Q: What are the two sequences?

A: The target is the small subunit of nitrite reductase (NAD(P)H) from Pseudomonadota, or possibly one domain of it: MTEWVKVCSKSELPDDSGVGALVHGHQIALFYQAELDRVFAIDNHDPVMDANVICHGIIGDLKGQWVVASPLLKQHYNLETGQCLEKSELRLRVWPVRVCQDQIEVQWAGA

The starting binder is a nanobody: QVQLQESGGGLVQAGGSLRLSCAASGNISSLNLMGWYRQAPGKEREFVAAINRRGKTKYADSVKGRFTISRDNAKNTVYLQMNSLKPEDTAVYYCASIIGGYWGQGTQVTVSS

This is the structural model for those sequences.
Amino acid sequence: MTEWVKVCSKSELPDDSGVGALVHGHQIALFYQAELDRVFAIDNHDPVMDANVICHGIIGDLKGQWVVASPLLKQHYNLETGQCLEKSELRLRVWPVRVCQDQIEVQWAGA
Amino acid sequence: QVQLQESGGGLVQAGGSLRLSCAASGNISSLNLMGWYRQAPGKEREFVAAINRRGKTKYADSVKGRFTISRDNAKNTVYLQMNSLKPEDTAVYYCASIIGGYWGQGTQVTVSS
């Protein structure tokens, strides 16, 4: 079963900042990139650090690919696919995101 | 391949200033997002400041208003101006290519009381 879950307003996402959100008990990191006018939703849990820290990461463009760098730059994850750039076996979960009337919604499909 | 070399560290009294430089070599066109991190003895490395290619900046709360990051793209160099230094700013300061995942070797900053 899929649903669109209201998470926060777009105004609560400062430019290039990561915000953690709780959706059905799962921590999701949200990033707003102002130059693209895009919101990304990715798992907040970094399996390498075994901690909910991705929202403290920093996003940037790598040759047309937007990535989040983990807080100590140990891992980089593609914001559209979740693919770890350093370890091909690692992939973070990503969610579809939309903005409806200034509300950010994440498409939740459950487990 | 990117090589990062910091300079400008040293010993300074509290309230003083230092300016750190980071010279980048190699394919610096991929150095879209550059930054400074620091590590005090017995602590984990922490974020200090970042600057993108267009000059947009981000700072840790602990240094906001006292530190200024800047870059000179023609010289492939990133700077950290540190004013109103405090003993708690004592650390090894590292330049980083944030998205490239490259670190410099670090430069020691020691702020005496």

Numbering runs sequentially along each chain, without an antibody scheme. Every structure and binding outcome here is computed rather than measured.

Q: What is the site like?

A: The target's strands supply Q33, I58 through L62, V67, A69 and H76. Its loops add D15, D16, S17, E35, G57, K63 and P71 through L73, so the surface mixes hydrophobic and charged side chains. The starting nanobody has no reliable pose on it.

Q: How do the binder mutations N27->E in CDR1 and I99->L in CDR3 affect the bound state?

A: It is predicted to be greatly stabilised, and a pose emerges. L99 rests against the target's G60 and L62, with a backbone hydrogen bond to H76, while E27 grazes the target's positively charged K63. Either mutation could be responsible, and both enter the baseline, the best design so far.

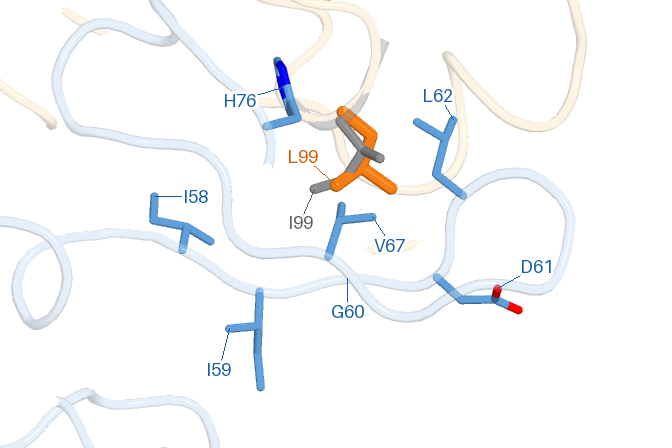
I99->L near the target's G60, L62 and H76, with the old side chain gray, the new one orange and target residues blue. The close-ups each come from a single predicted structure, whose polar contacts are dashed; a bond that most other predictions lack is treated as absent in the text.

Q: Are E27->L in CDR1 and G101->K in CDR3 an improvement or a regression?

A: A large predicted regression, with no dependable pose, so the baseline stays. Leucine removes the negative charge near the target's K63, and lysine may crowd the spot where glycine skims the target's L73 and H76.

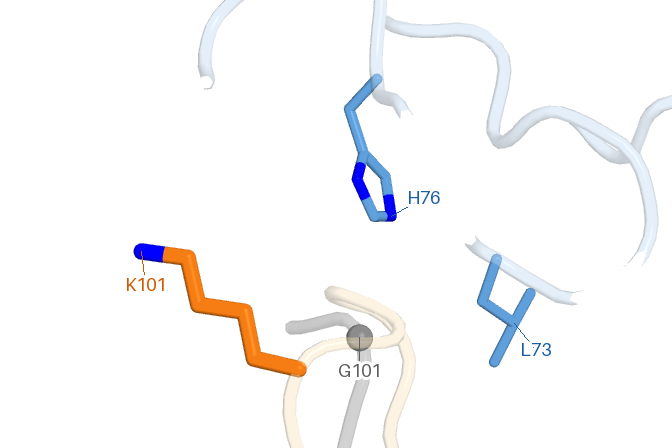
G101->K laid onto the baseline pose, beside the target's L73 and H76.

Q: Would K58->Y in CDR2 with S97->F in CDR3 be expected to raise or lower binding?

A: Most likely lower it sharply, and the pose becomes uncertain. The binder's K58 lies lightly against the target's D16, S17, G57 and I58, and S97 brushes the target's L73. Aromatic rings may not fit there, and tyrosine gives up a charge that complements D16.

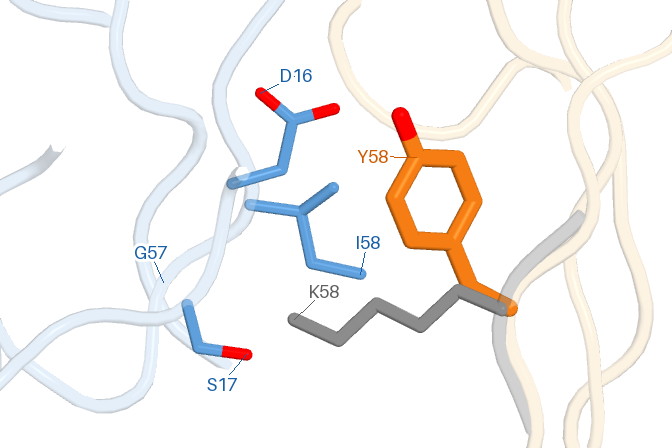
K58->Y laid onto the baseline pose, near the target's D16, S17, G57 and I58.

Q: Do S29->W in CDR1 and L99->Q do anything to binding?

A: Yes, they are predicted to weaken it greatly, leaving no clear pose. Tryptophan is far bulkier than the serine lying against the target's K63, and glutamine puts a polar amide where leucine meets the target's G60 and L62. Either could do the damage.

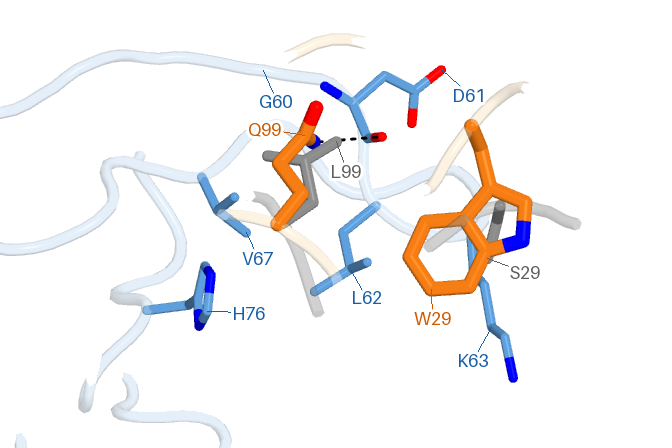
L99->Q and S29->W with the target's G60, L62, K63 and H76.

Q: Is K58->R with G101->M affinity-enhancing, affinity-reducing or neutral?

A: Strongly affinity-reducing in the prediction, with no settled pose. Arginine keeps the positive charge near the target's D16, so the trouble may be its broader tip, or methionine's bulk beside the target's L73 and H76.

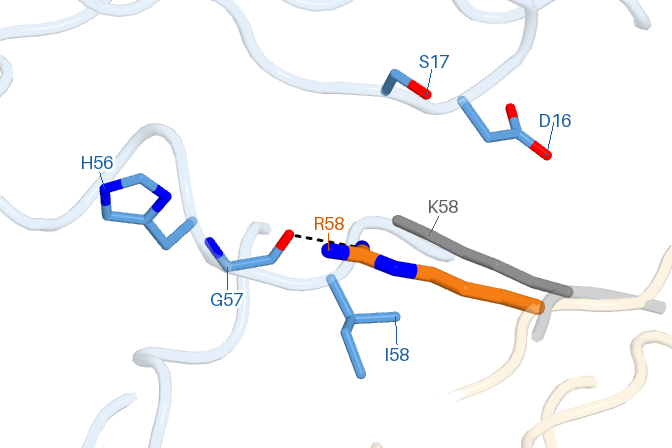
K58->R near the target's D16, S17, G57 and I58.

Q: What is the impact of K56->N in CDR2 and I98->L in CDR3 on the bound state?

A: It is predicted to be heavily destabilised, and the pose is lost. The binder's K56 forms salt bridges with the target's D15 and D16, which neutral asparagine cannot. Leucine also reshapes the side chain that packs against the target's I58 and L73.

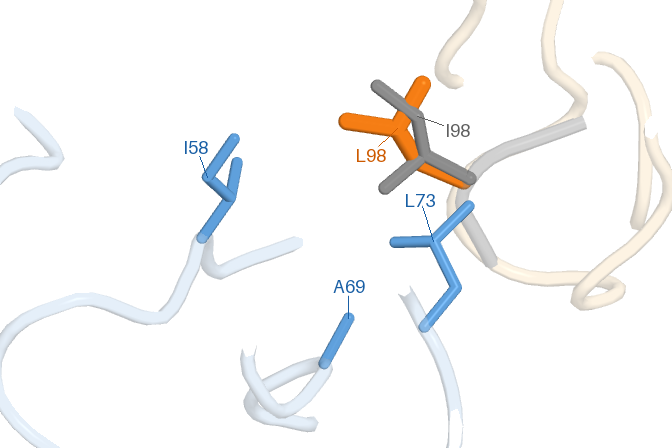
I98->L beside the target's I58, A69 and L73.

Q: Do S29->T and S30->L, both in CDR1, improve on the baseline or regress?

A: They are a predicted improvement and both are carried forward. Like the serines, T29 leans on the target's K63 and L30 only grazes L62. Elsewhere, the binder's framework Y37 gains packing on the target's L73, while the binder's N32 loses a hydrogen bond to the target's D61 backbone. The benefit may come from a small shift in seating.

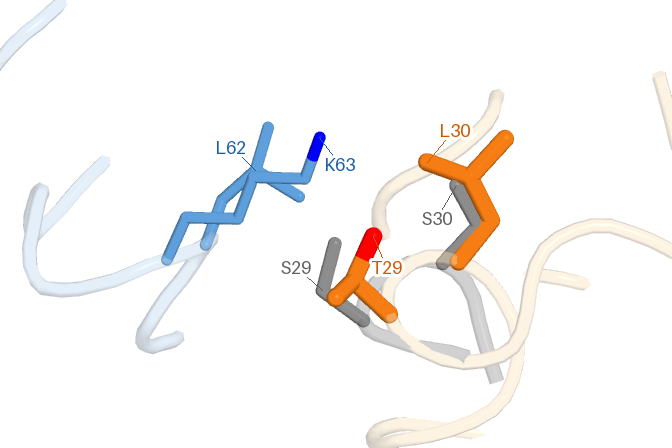
S29->T and S30->L beside the target's L62 and K63.

Q: Should L33->Y in CDR1 with G100->Q in CDR3 raise or lower binding?

A: Lower it considerably, the prediction says. Light touches become packing, Y33 on the target's I58 and Q100 on L62, and the binder's K56 and K58 gain contacts too. But K56 loses its salt bridge to the target's D16, T29 comes off the target's K63, and framework F47 comes off I58. The larger side chains seem to displace more useful contacts.

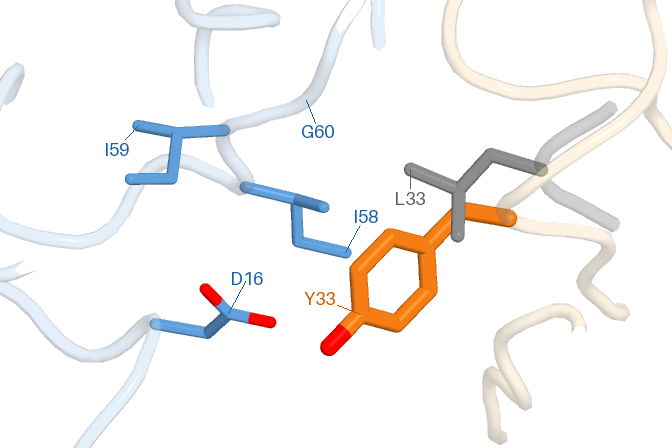
L33->Y near the target's D16, I58, I59 and G60.

Q: Do K56->N and K58->N together change binding at all?

A: Yes, predicted binding is much weaker, with no trustworthy pose. In the baseline, K56 pairs with the target's D15 and D16, and K58 now hydrogen-bonds to the D16 backbone. Asparagines probably lack the charge and reach for this acidic loop.

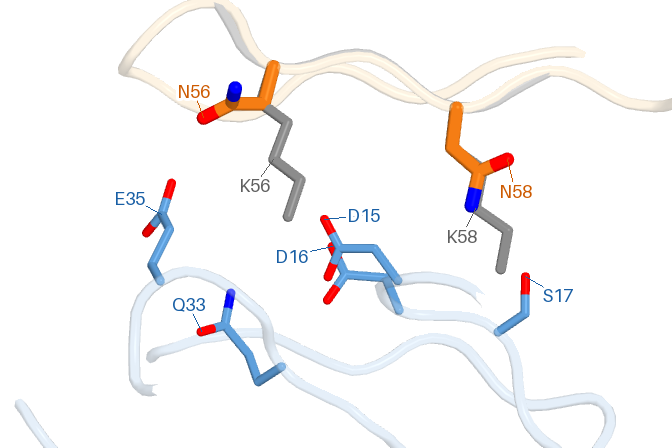
K56->N and K58->N laid onto the baseline pose, near the target's D15, D16, S17 and E35.

Q: How would you classify S97->M with G101->M?

A: As predicted to reduce affinity steeply, with the pose unresolved. Both small CDR3 residues skim the target's L73, and G101 also skims H76. Their light contact may reflect tight space, with no cavity for methionine to fill.

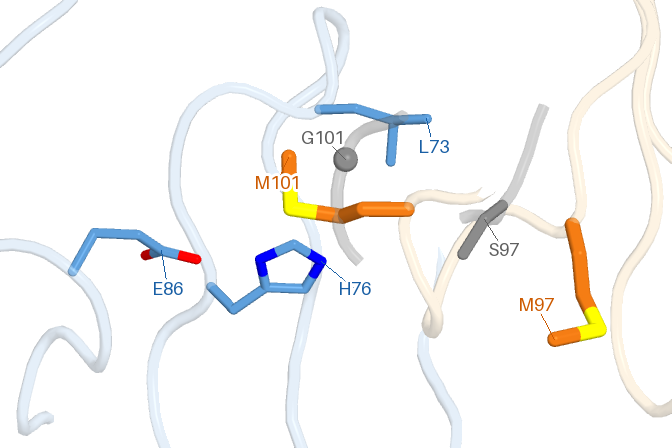
G101->M and S97->M near the target's L73, H76 and E86.

Q: What do L30->Y and I98->L do to the bound state?

A: They destabilise it in the model. Y30 packs on the target's L62, which leucine only grazes, and L98 keeps isoleucine's contacts with the target's I58, L73 and H76. These contacts don't explain the decline. Since a pose survives with L98, K56->N may be the likelier cause of that pair's lost pose, though the baselines differ.

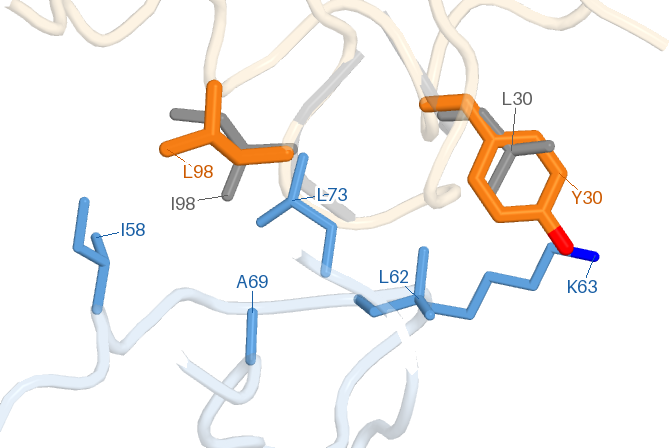
I98->L and L30->Y with the target's I58, L62, K63 and L73.

Q: Is N32->H in CDR1 with G100->Q an improvement or a regression?

A: A major predicted regression. Residue 32 trades a faint contact with the target's D61 for faint ones with L62 and K63, and Q100 brushes L62 as well as H76. The binder's T29 loses its packing on K63 in both Q100 variants, which hints that glutamine there nudges CDR1 away.

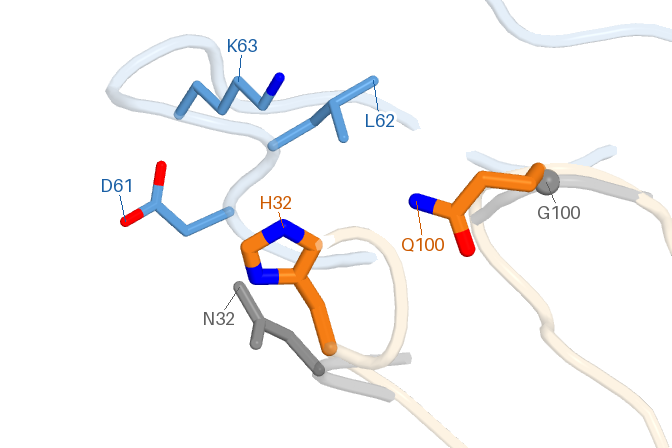
G100->Q and N32->H near the target's D61, L62 and K63.

Q: Would K58->H with L99->W be expected to raise or lower binding?

A: Most likely lower it a great deal, and no convincing pose remains. Histidine may fall short of the target's D16 backbone, and tryptophan may be too large for leucine's place against the target's G60 and L62.

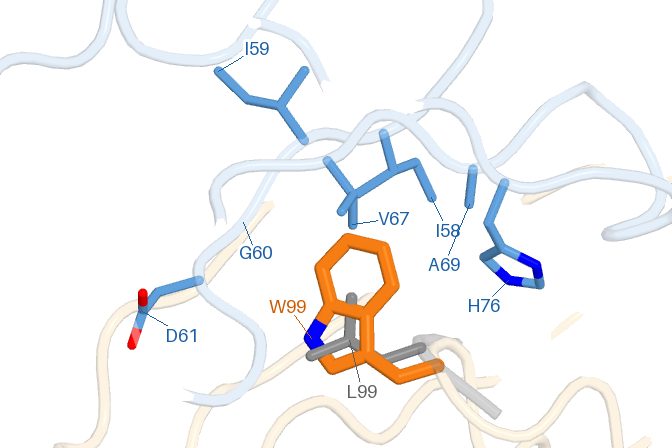
L99->W among the target's I58, G60, V67, A69 and H76.

Q: Do I28->E in CDR1 and R54->H in CDR2 do anything to binding?

A: Yes, they are predicted to strengthen it, and both join the baseline. Residue 28 has no lasting target contact before or after, and H54 has none, giving up arginine's salt bridge with the target's E35. That alone explains no gain. However, the binder's K56 now pairs with E35 as well as D15 and D16, so removing a competing arginine may help.

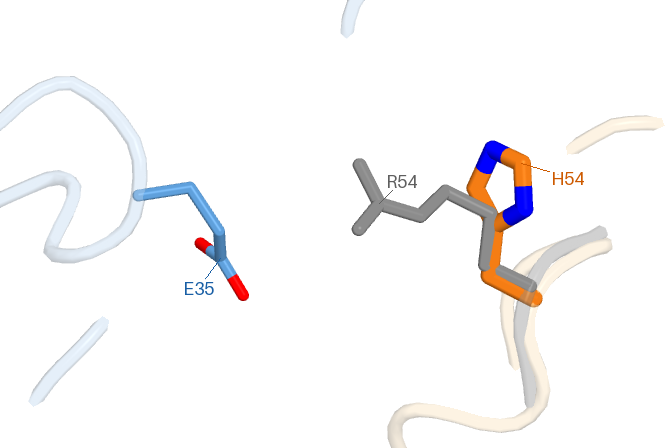
R54->H near the target's E35.

Q: Is L33->N with K56->S enhancing, reducing or neutral for affinity?

A: Reducing, by prediction. N33 keeps leucine's light contact with the target's I58, I59 and G60, but S56 loses lysine's salt bridges to D15, D16 and E35. That is the likelier cost, and new packing of framework R45 on the target's L72 does not appear to offset it.

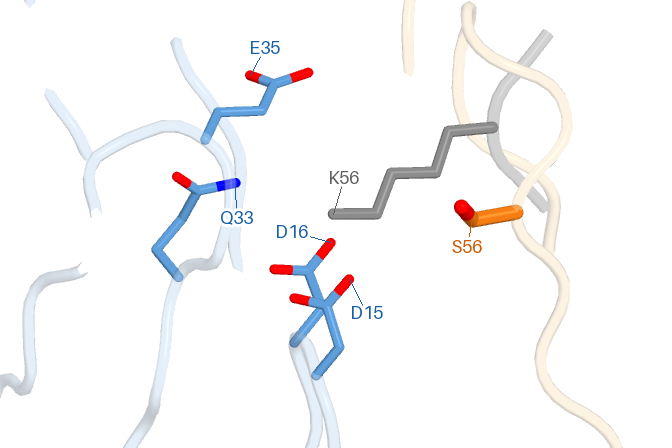
K56->S near the target's D15, D16, Q33 and E35.

Q: How does the bound state respond to T29->S and L99->I?

A: It is predicted to be destabilised. Both restore starting residues. S29 still lies against the target's K63, and I99 keeps the contacts with the target's G60, L62 and H76 while adding V67. The contacts offer no explanation, though finer differences in shape may matter.

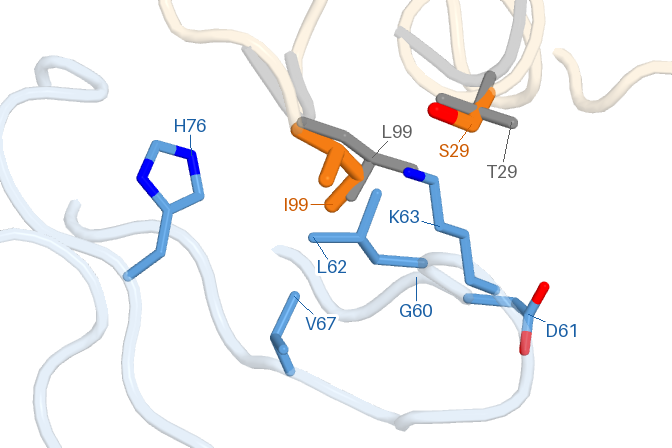
L99->I and T29->S with the target's G60, L62, K63, V67 and H76.

Q: Are L99->V and G100->F an improvement or a regression?

A: A severe predicted regression, without a reliable pose. Valine shortens the side chain resting on the target's G60 and L62. Phenylalanine adds bulk near the target's H76 and removes a glycine whose flexibility CDR3 may need.

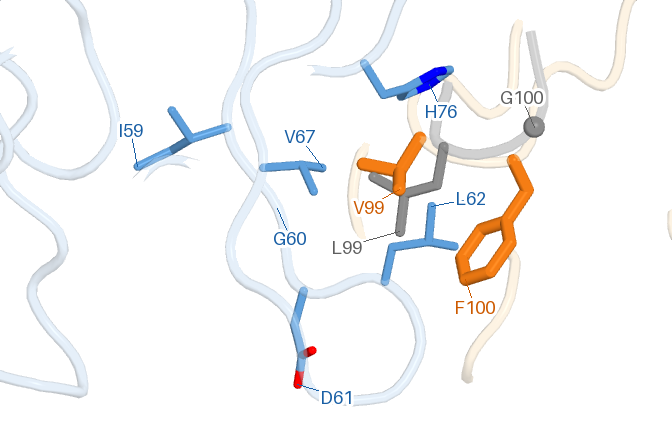
L99->V and G100->F near the target's G60, L62, V67 and H76.

Q: Should T29->I with L30->D raise or lower binding?

A: Lower it substantially in the model, which finds no firm pose. Isoleucine removes the hydroxyl from the residue against the target's K63, and aspartate brings a charge beside the target's hydrophobic L62. Either could be the mismatch.

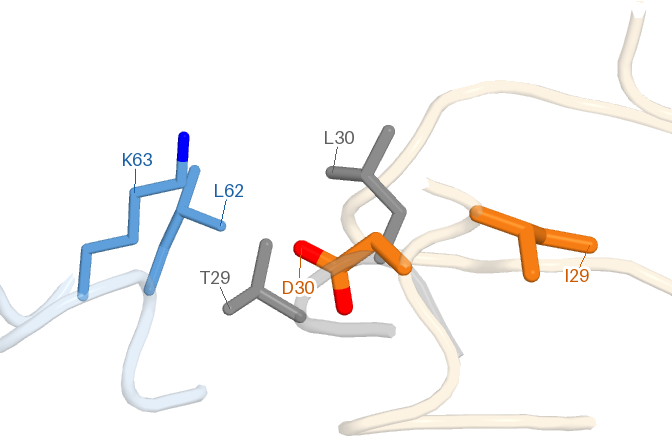
T29->I and L30->D laid onto the baseline pose, beside the target's L62 and K63.

Q: Do L33->F and L99->Q make any difference to binding?

A: Yes, predicted binding falls sharply and the pose is undefined. Phenylalanine may crowd the target's I58 through G60, and glutamine again replaces the leucine on G60 and L62 with a polar group.

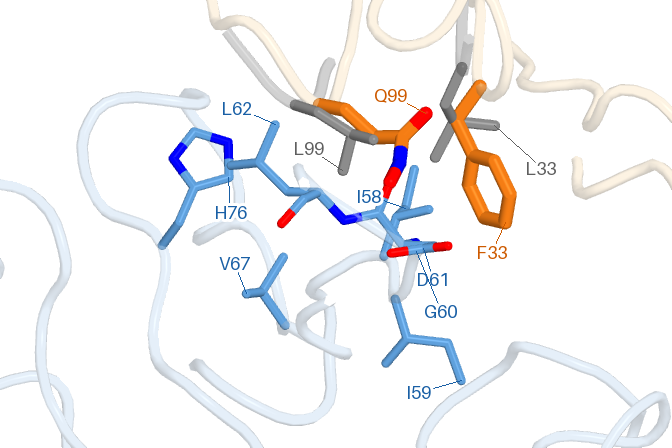
L99->Q and L33->F along the target's I58 through L62, with V67 and H76.

Q: Which design comes out best overall?

A: The one carrying N27->E, I28->E, S29->T, S30->L, R54->H and I99->L: QVQLQESGGGLVQAGGSLRLSCAASGEETLLNLMGWYRQAPGKEREFVAAINRHGKTKYADSVKGRFTISRDNAKNTVYLQMNSLKPEDTAVYYCASILGGYWGQGTQVTVSS

It is predicted to bind far better than the start, though its modelled interface is only moderately confident.

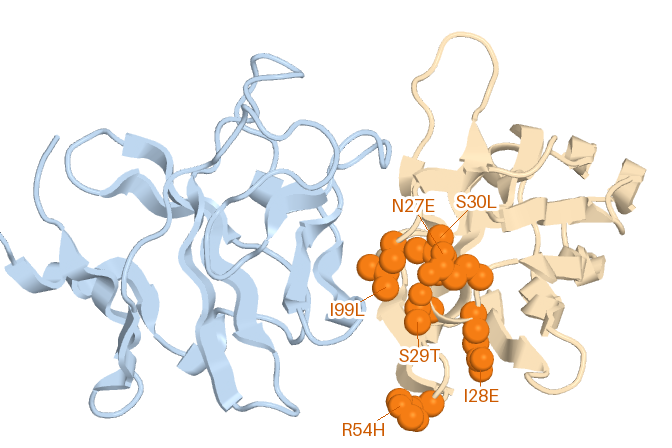
The final complex, with the target pale blue, the binder pale orange and side chains that differ from the start as orange spheres.

Q: What does this target want from a binder?

A: The predictions favor a hydrophobic centre with matching charges on either side. In the centre, the binder's I98 packs on the target's I58 and L73, L99 packs on G60 and L62, and both make backbone hydrogen bonds to H76. The framework helps, with F47 on the target's I58, Y37 on L73, and W103 on L72 and L73.

On the acidic side, they favor long, positive lysines: the binder's K56 bridges the target's D15, D16 and E35, and K58 ends up packing on and hydrogen-bonding to S17. On the other side, the binder's acidic E27 ends up in a salt bridge with the target's K63, against which the small, polar T29 also packs.

They disfavor replacing either lysine, swapping L99 for something polar, bulkier or branched at the beta carbon, and enlarging the binder's S97, G100 or G101. Aromatics at 29, 30 and 33 also appear only in poorer variants. Because every variant pairs two mutations, these preferences are inferences, and an added contact does not by itself mean better predicted binding.